# Reading substitutions in a minibinder against a phage integrase

The target is a phage integrase from Methanococcales, possibly a single domain of it.

Target sequence: MTRHYCKDWLTKDELKLFIDTVDSKEHKLFFKMLYGMALRVSELLTIEVKNINLNEGVCKLLDTKTENFQICVIPEWLNEDIFGHIVDNNLKDDDRLFKFKNRTYAWELVKKYTKDAKIHKEFSTHTFRRSRALHLLNDGVPLEKVSKYLRHKSINTTMHYLKITVDDIKKELVKIGDWYDL

Starting minibinder: EDQFEQYMDWVYKQLEKFIEDSPEMQKLIENARNTDNASEMIKYLEKLERMLKSGSRIKRLIRLFIKFIRKRED

The two are predicted to dock like this:
């Protein structure tokens, strides 16, 4: 599979344009959750209503390889949309939050709405998750906390995922004026 | 563990946080929270909803919660 990952993220303005173009309330929530909760499509497709705790602002994700649950943070701005989706679709505790057939369907939605929004970038189902990570980092969230937010076991995975290089770190040192007379 | 209870707790936290300090509204919230009868709870919530300004976030949340309660009775 050939991909363009050096431009596989959205600015906040492009993200807003994409989300505003989505004409389905259900699809809109799907993409808002991918971004806001930094989810993989595969993770979101497994979420059941019972995994969501709006009161605590968290969602439990089953890691099938370790048989342990990971904790996914729900930003407060998603709470009402998630609740409305559950109510409007009469979802019960054991129901999947989204009853999409598979990842291919999600990919087709990405292609449709990218075209509708006239965003001239190559997208993937990882675009929203990667964008969230980069946005958090640029907003000043430390890389190790971004790594935890992505549920990566190692910060090295996050550095590779975001293509953070020695040069990027050097640029940050210059930006903050890091100089010591030692 | 009980998903209904945690949604209910979350909604009432939102109501308490964002509703005006009106003695009448506060009493409706208290009465709704303290009843075990879904029909009675809905009546208090409907009265509260009618007192709120059209188009408000809280008014929409109350309507959504009433719908949730009704669907869970089925």
């Amino acid at each position: 599979m050939t991909r363009h990952y050096c431009k596989d993220w959205l600015t906040k303005d492009e993200l807003k344009l994409f989300i505003d173009t989505v004409d389905s309330k259900e699809h809109k929530l799907f993409f808002k959750m991918l971004y806001g909760m930094a989810l993989r499509v595969s993770e979101l497709l497994t979420i059941e209503v019972k995994n969501i705790n709006l009161n605590e602002g968290v969602c439990k994700l089953l890691d099938t390889k370790t048989e342990n649950f990971q904790i996914c943070v729900i930003p407060e701005w998603l709470n009402e949309d998630i609740f409305g989706h559950i109510v409007d679709n009469n979802l019960k505790d054991d129901d999947r939050l989204f009853k999409f057939k598979n990842r291919t369907y999600a990919w087709e939605l990405v292609k449709k709405y990218t075209k509708d929004a006239k965003i001239h970038k190559e997208f993937s189902t990882h675009t929203f998750r990667r964008s969230r990570a980069l946005h958090l980092l640029n907003d000043g969230v430390p890389l190790e906390k971004v790594s935890k937010y992505l549920r990566h076991k190692s910060i090295n995975t996050t550095m590779h995922y975001l293509k953070i290089t020695v040069d990027d770190i050097k640029k940050e040192l210059v930006k903050i004026g890091d100089w010591y007379d030692l | 563990e009980d998903q209904f209870e945690q949604y209910m707790d979350w909604v009432y936290k939102q109501l308490e946080k964002f509703i005006e300090d009106s003695p009448e509204m506060q009493k409706l919230i208290e009465n709704a929270r303290n009843t075990d009868n879904a029909s009675e709870m809905i009546k208090y919530l409907e009265k509260l909803e009618r007192m709120l300004k059209s188009g408000s976030r809280i008014k929409r949340l109350i309507r959504l919660f009433i719908k949730f309660i009704r669907k869970r009775e089925d």

Every structure and outcome here was computed, and none was measured at the bench.

## 1. K17N and R72E

Together, K17N and R72E were predicted to diminish binding relative to the starting design, the first reference. Binder Lys17 had formed a salt bridge with target Glu76, and binder Arg72 another with target Asp93. Asparagine carries no charge and glutamate would repel Asp93, so both attractions were presumably forfeited. The mutant could not be placed reliably on the target, leaving its new contacts unknown.

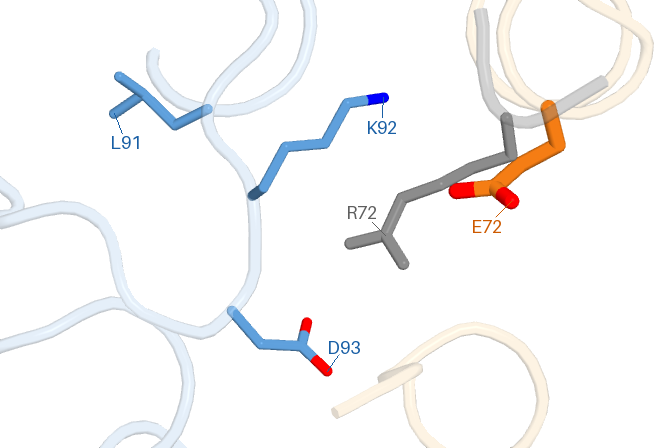
R72E near target Leu91, Lys92 and Asp93, with the old side chain gray, the new one orange and target residues blue. Here and below, any dashes link polar atoms that lie close in one sampled model; the discussion ignores those that don't recur across predictions.

## 2. F65K and K67E

Predicted affinity decreased sharply with F65K and K67E. In the binder's fourth helix, Phe65 had rested against target Phe83, while Lys67 lay along target Val87 and paired with Asp88. Putting a charge beside an aromatic ring, or an acid beside an acid, could each be costly. With no dependable binding mode to inspect, the blame could not be divided.

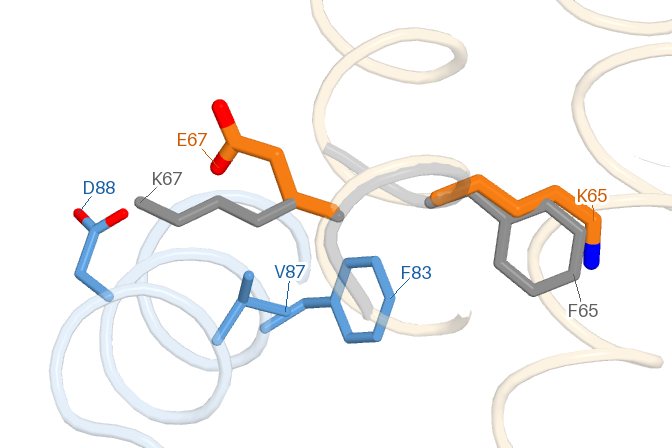
K67E and F65K with target Phe83, Val87 and Asp88.

## 3. Q6D and F68A

The mutant carrying Q6D and F68A had lower predicted affinity. In the binder's first helix, Gln6 had hydrogen-bonded to the target backbone at Ile52, Leu54 and Asn55; the shorter aspartate lost the Ile52 bond. Binder Ala68 still touched target Phe83 and Val87, but a methyl group probably covered them less well than a ring. The salt bridge from binder Arg72 to target Asp93 also disappeared.

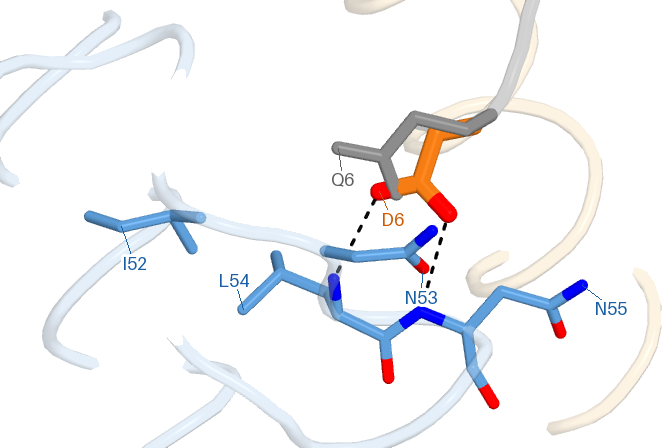
Q6D beside target Ile52, Asn53, Leu54 and Asn55.

## 4. W10L and K71L

W10L with K71L was predicted to diminish binding. The broad ring of binder Trp10 had spanned target Leu54, Asn55, Asn79 and Phe83, whereas leucine reached only Leu54. Binder Leu71 stayed against target Asn90 but lacked lysine's hydrogen bonds to the Val87 and Asp88 backbone. New contacts with target Glu80 and Lys92 apparently did not compensate.

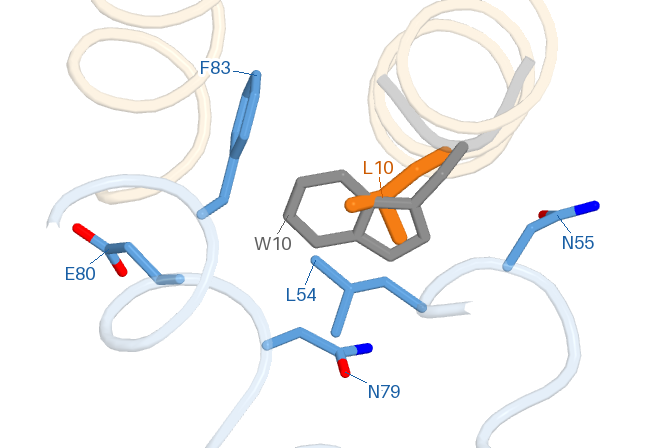
W10L among target Leu54, Asn55, Asn79, Glu80 and Phe83.

## 5. Q3E and F65L

Combining Q3E and F65L brought a large decrease in predicted affinity. Binder Gln3 had hydrogen-bonded to the backbone of target Val49 and Ile52, close to Asp93. Glutamate cannot donate such bonds and might repel that aspartate, while leucine at binder position 65 removed an aromatic partner of target Phe83. These explanations remained tentative, since the modelled placement was unreliable.

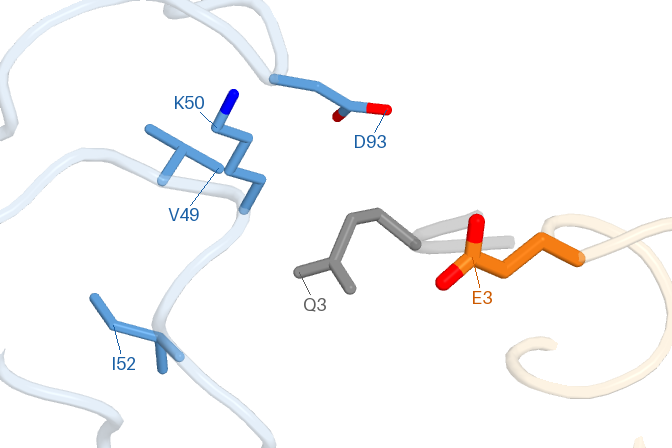
Q3E, with the mutant laid onto the earlier design's pose, near target Val49, Lys50, Ile52 and Asp93.

## 6. K67R and R72S

K67R and R72S left predicted affinity essentially unchanged. Binder Arg67 did what lysine had done, lying against target Val87 and pairing with Asp88. Binder Ser72 made no lasting contact, which suggested that the Arg72 salt bridge to target Asp93 was dispensable, perhaps because repulsion from neighboring Lys92 offset it. The reference stayed the same.

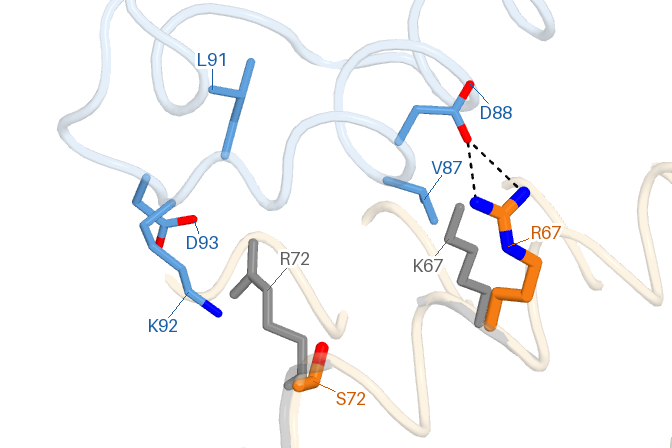
K67R and R72S with target Val87, Asp88, Leu91, Lys92 and Asp93.

## 7. Q3P and R72N

Predicted binding held steady with Q3P and R72N, and neither was kept. Binder Pro3 still sat against target Lys50 and Asp93 but gave up glutamine's hydrogen bonds, and binder Asn72 merely grazed target Lys92. New hydrogen bonds may have balanced the losses, including one from binder Tyr7 to the target Val49 backbone, which Gln3 had previously engaged.

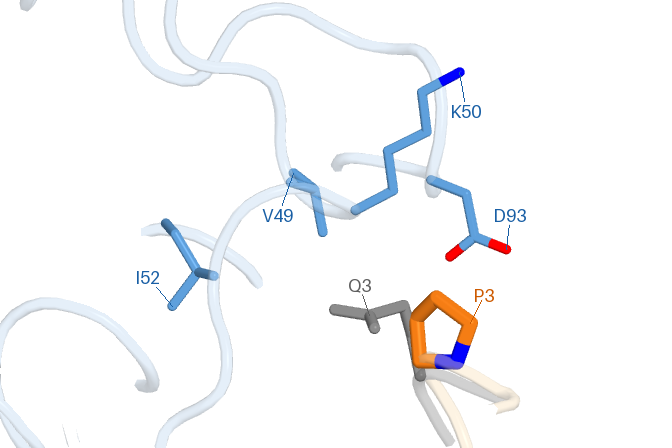
Q3P near target Val49, Lys50, Ile52 and Asp93.

## 8. Q3V and F18Y

Q3V and F18Y were predicted to boost binding, and this mutant became the reference. Like proline, binder Val3 touched target Lys50 and Asp93 without hydrogen bonding, and binder Tyr7 again bonded to the target Val49 backbone. A compact side chain may have left room for the tyrosine. Binder residue 18 had no persistent target contact before or after, but an indirect contribution could not be excluded.

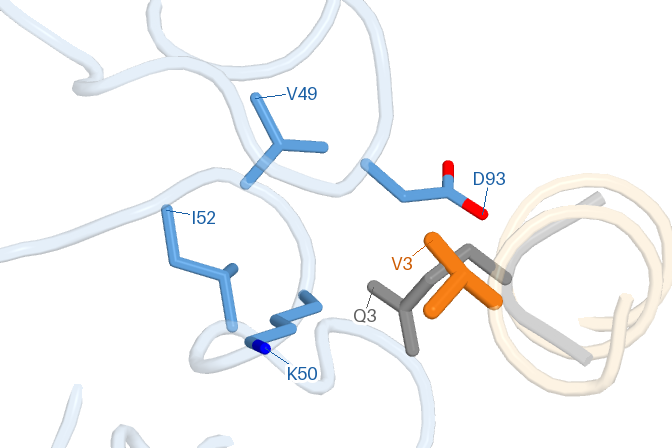
Q3V near target Val49, Lys50, Ile52 and Asp93.

## 9. E1S and V3R

With E1S and V3R, predicted affinity decreased. Binder Glu1 had only brushed target Asp93, and serine made no stable contact. Binder Arg3 gained a salt bridge to Asp93 and hydrogen bonds to the target backbone at Lys50 and Ile52. However, binder Tyr7 lost its hold on target Val49, and binder Gln6 its bond to Ile52. The long arginine seemed to gain its contacts at its neighbors' expense.

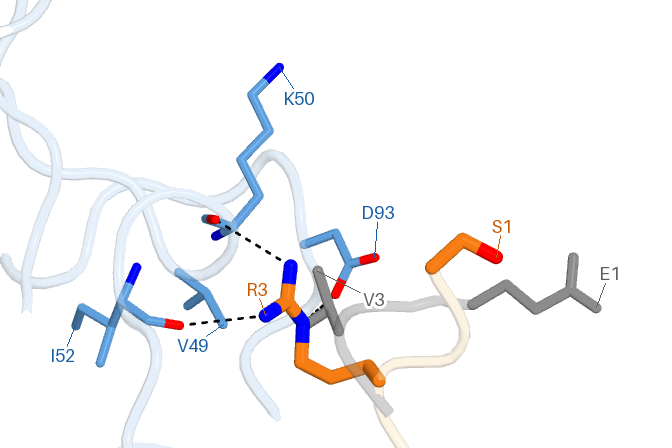
V3R and E1S with target Val49, Lys50, Ile52 and Asp93.

## 10. K13R and K71Q

The pair K13R and K71Q increased predicted affinity, and both were carried forward. Binder Arg13 retained lysine's hydrogen bond to target Asn55 and added one to that residue's backbone, as suits a group rich in donors. Binder Gln71 preserved the contacts with target Val87, Asn90 and Lys92, while removing a positive charge near that lysine. Either substitution could have helped.

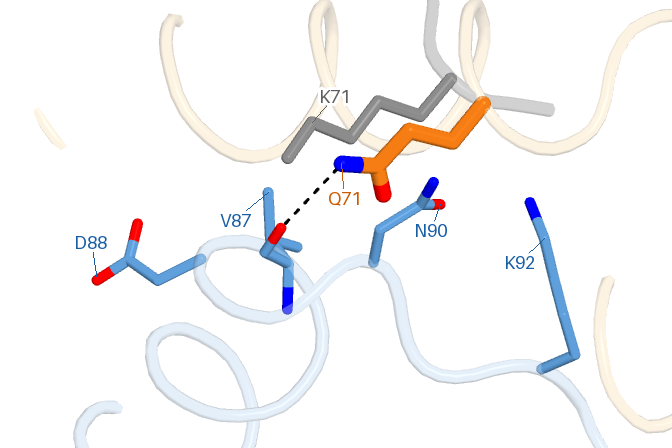
K71Q with target Val87, Asp88, Asn90 and Lys92.

## 11. L64D and R72K

L64D and R72K were predicted to diminish binding severely. Binder Leu64 had covered target Phe83, Gly84 and Val87, a nonpolar patch ill suited to a carboxylate. The binder shifted, leaving Asp64 near the like charge of target Glu80, while binder Lys72 lost arginine's contacts with the target's Leu91 to Asp93 loop. Since other replacements of Arg72 had been tolerated, L64D was the likelier cause.

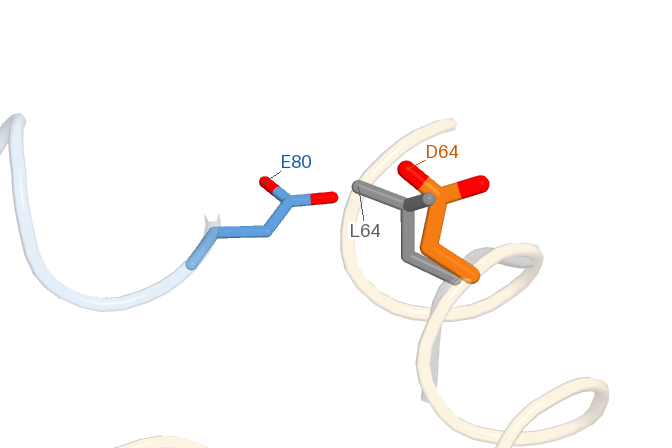
L64D near target Glu80, with the old binder laid onto the new pose.

## 12. Q6T and D9A

Predicted affinity increased with Q6T and D9A, giving a new reference. Binder Thr6 remained against target Asn53 but dropped glutamine's hydrogen bonds to the Ile52 and Leu54 backbone. Binder Ala9, like the aspartate before it, scarcely reached target Asn55. The contacts did not explain the gain, although alanine generally favors a helix more than aspartate does.

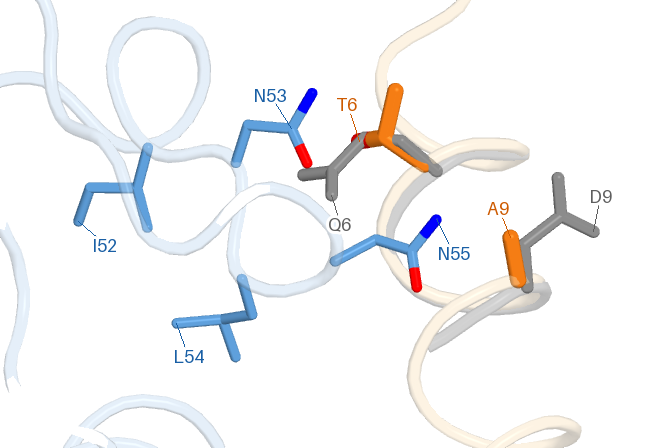
Q6T and D9A beside target Ile52, Asn53, Leu54 and Asn55.

## 13. A9P and L64G

A steep decrease in predicted affinity followed A9P and L64G. Binder Pro9 made fuller contact with target Asn55, but binder Gly64 only skimmed the Phe83 and Val87 surface that leucine had covered. Binder Tyr7, Trp10 and Val11 also lost some packing. Proline and glycine both tend to destabilize helices, so a disturbed scaffold may have compounded the missing leucine.

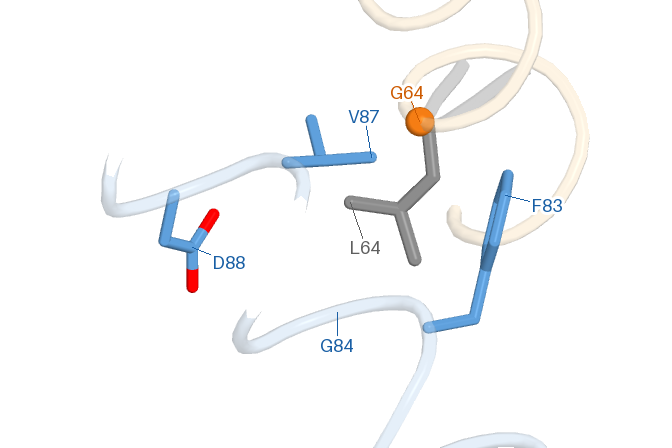
L64G with target Phe83, Gly84, Val87 and Asp88.

## 14. W10M and R72E

W10M with R72E was predicted to diminish binding greatly. Binder Met10 retained target Leu54, Asn55 and Phe83 but missed Asn79 and Glu80, which tryptophan had reached. Binder Tyr7 lost contact with target Val49 and Ile52. Binder Glu72 switched the salt bridge from target Asp93 to Lys92, so its reversed charge found a partner, and the missing ring looked the more probable culprit.

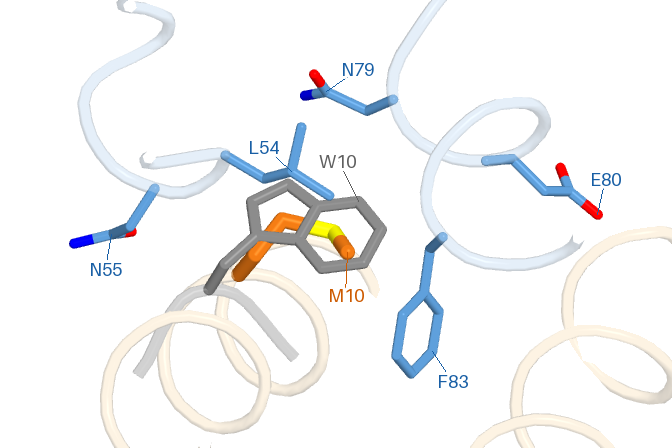
W10M among target Leu54, Asn55, Asn79, Glu80 and Phe83.

## 15. W10M and R13K

Pairing W10M with R13K likewise decreased predicted affinity by a wide margin. Binder Lys13 kept arginine's hydrogen bonds to target Asn55, whereas binder Met10 again fell short of target Asn79 and Glu80. New polar contacts with target Glu76 did not rescue it. With such a conservative companion substitution, this mutant strengthened the inference that tryptophan's large, flat surface mattered.

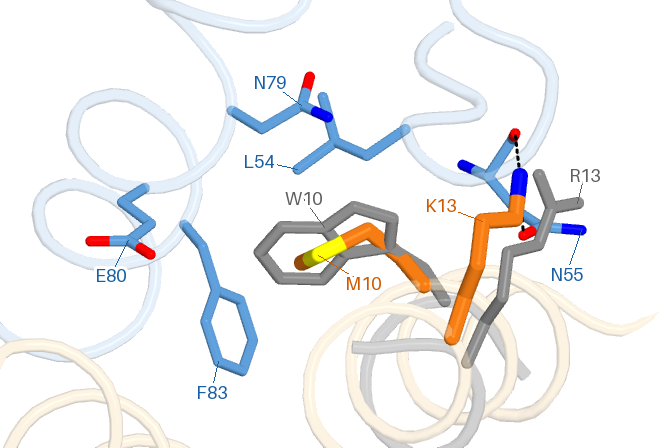
W10M and R13K with target Leu54, Asn55, Asn79, Glu80 and Phe83.

## The resulting design

Mutant 12 was the best overall, carrying Q3V, Q6T, D9A, K13R, F18Y and K71Q. Its interface was modelled with confidence, and its predicted binding far exceeded that of the starting design.

Final sequence: EDVFETYMAWVYRQLEKYIEDSPEMQKLIENARNTDNASEMIKYLEKLERMLKSGSRIKRLIRLFIKFIRQRED

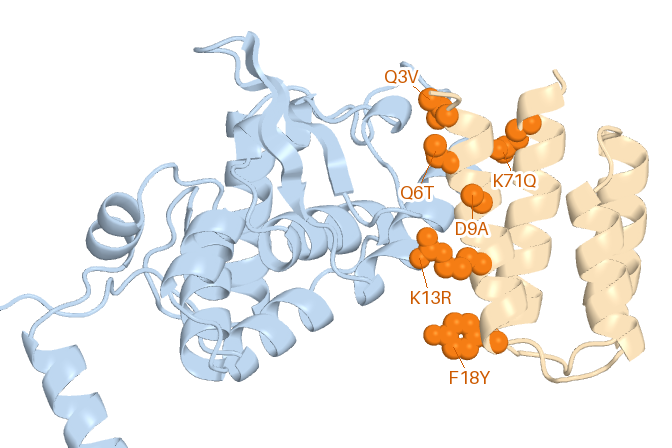
The whole final complex, with the target pale blue, the binder pale orange and side chains that differ from the start as orange spheres.

## What the target wants

The predictions favored a hydrophobic face around target Phe83 and Val87, supplied by binder Tyr7, Trp10, Val11, Leu61, Leu64, Phe65 and Phe68. Every mutant that shrank or charged binder position 10, 64, 65 or 68 had lower predicted affinity, although each carried a second substitution. The evidence was strongest for tryptophan at 10 and a substantial nonpolar side chain at 64.

At the rim, the predictions favored compact residues at binder positions 3, 6 and 9, with Tyr7 able to reach the target Val49 backbone. Hydrogen-bond donors suited binder position 13, facing target Asn55, and position 71, facing the target Val87 backbone. Binder position 67 accepted lysine or arginine near target Asp88, and position 72 tolerated small polar residues.

The predictions argued against charges on the nonpolar patch, acids facing target acids, proline or glycine midway along the binding helices, and long rim residues that displace their neighbors' contacts.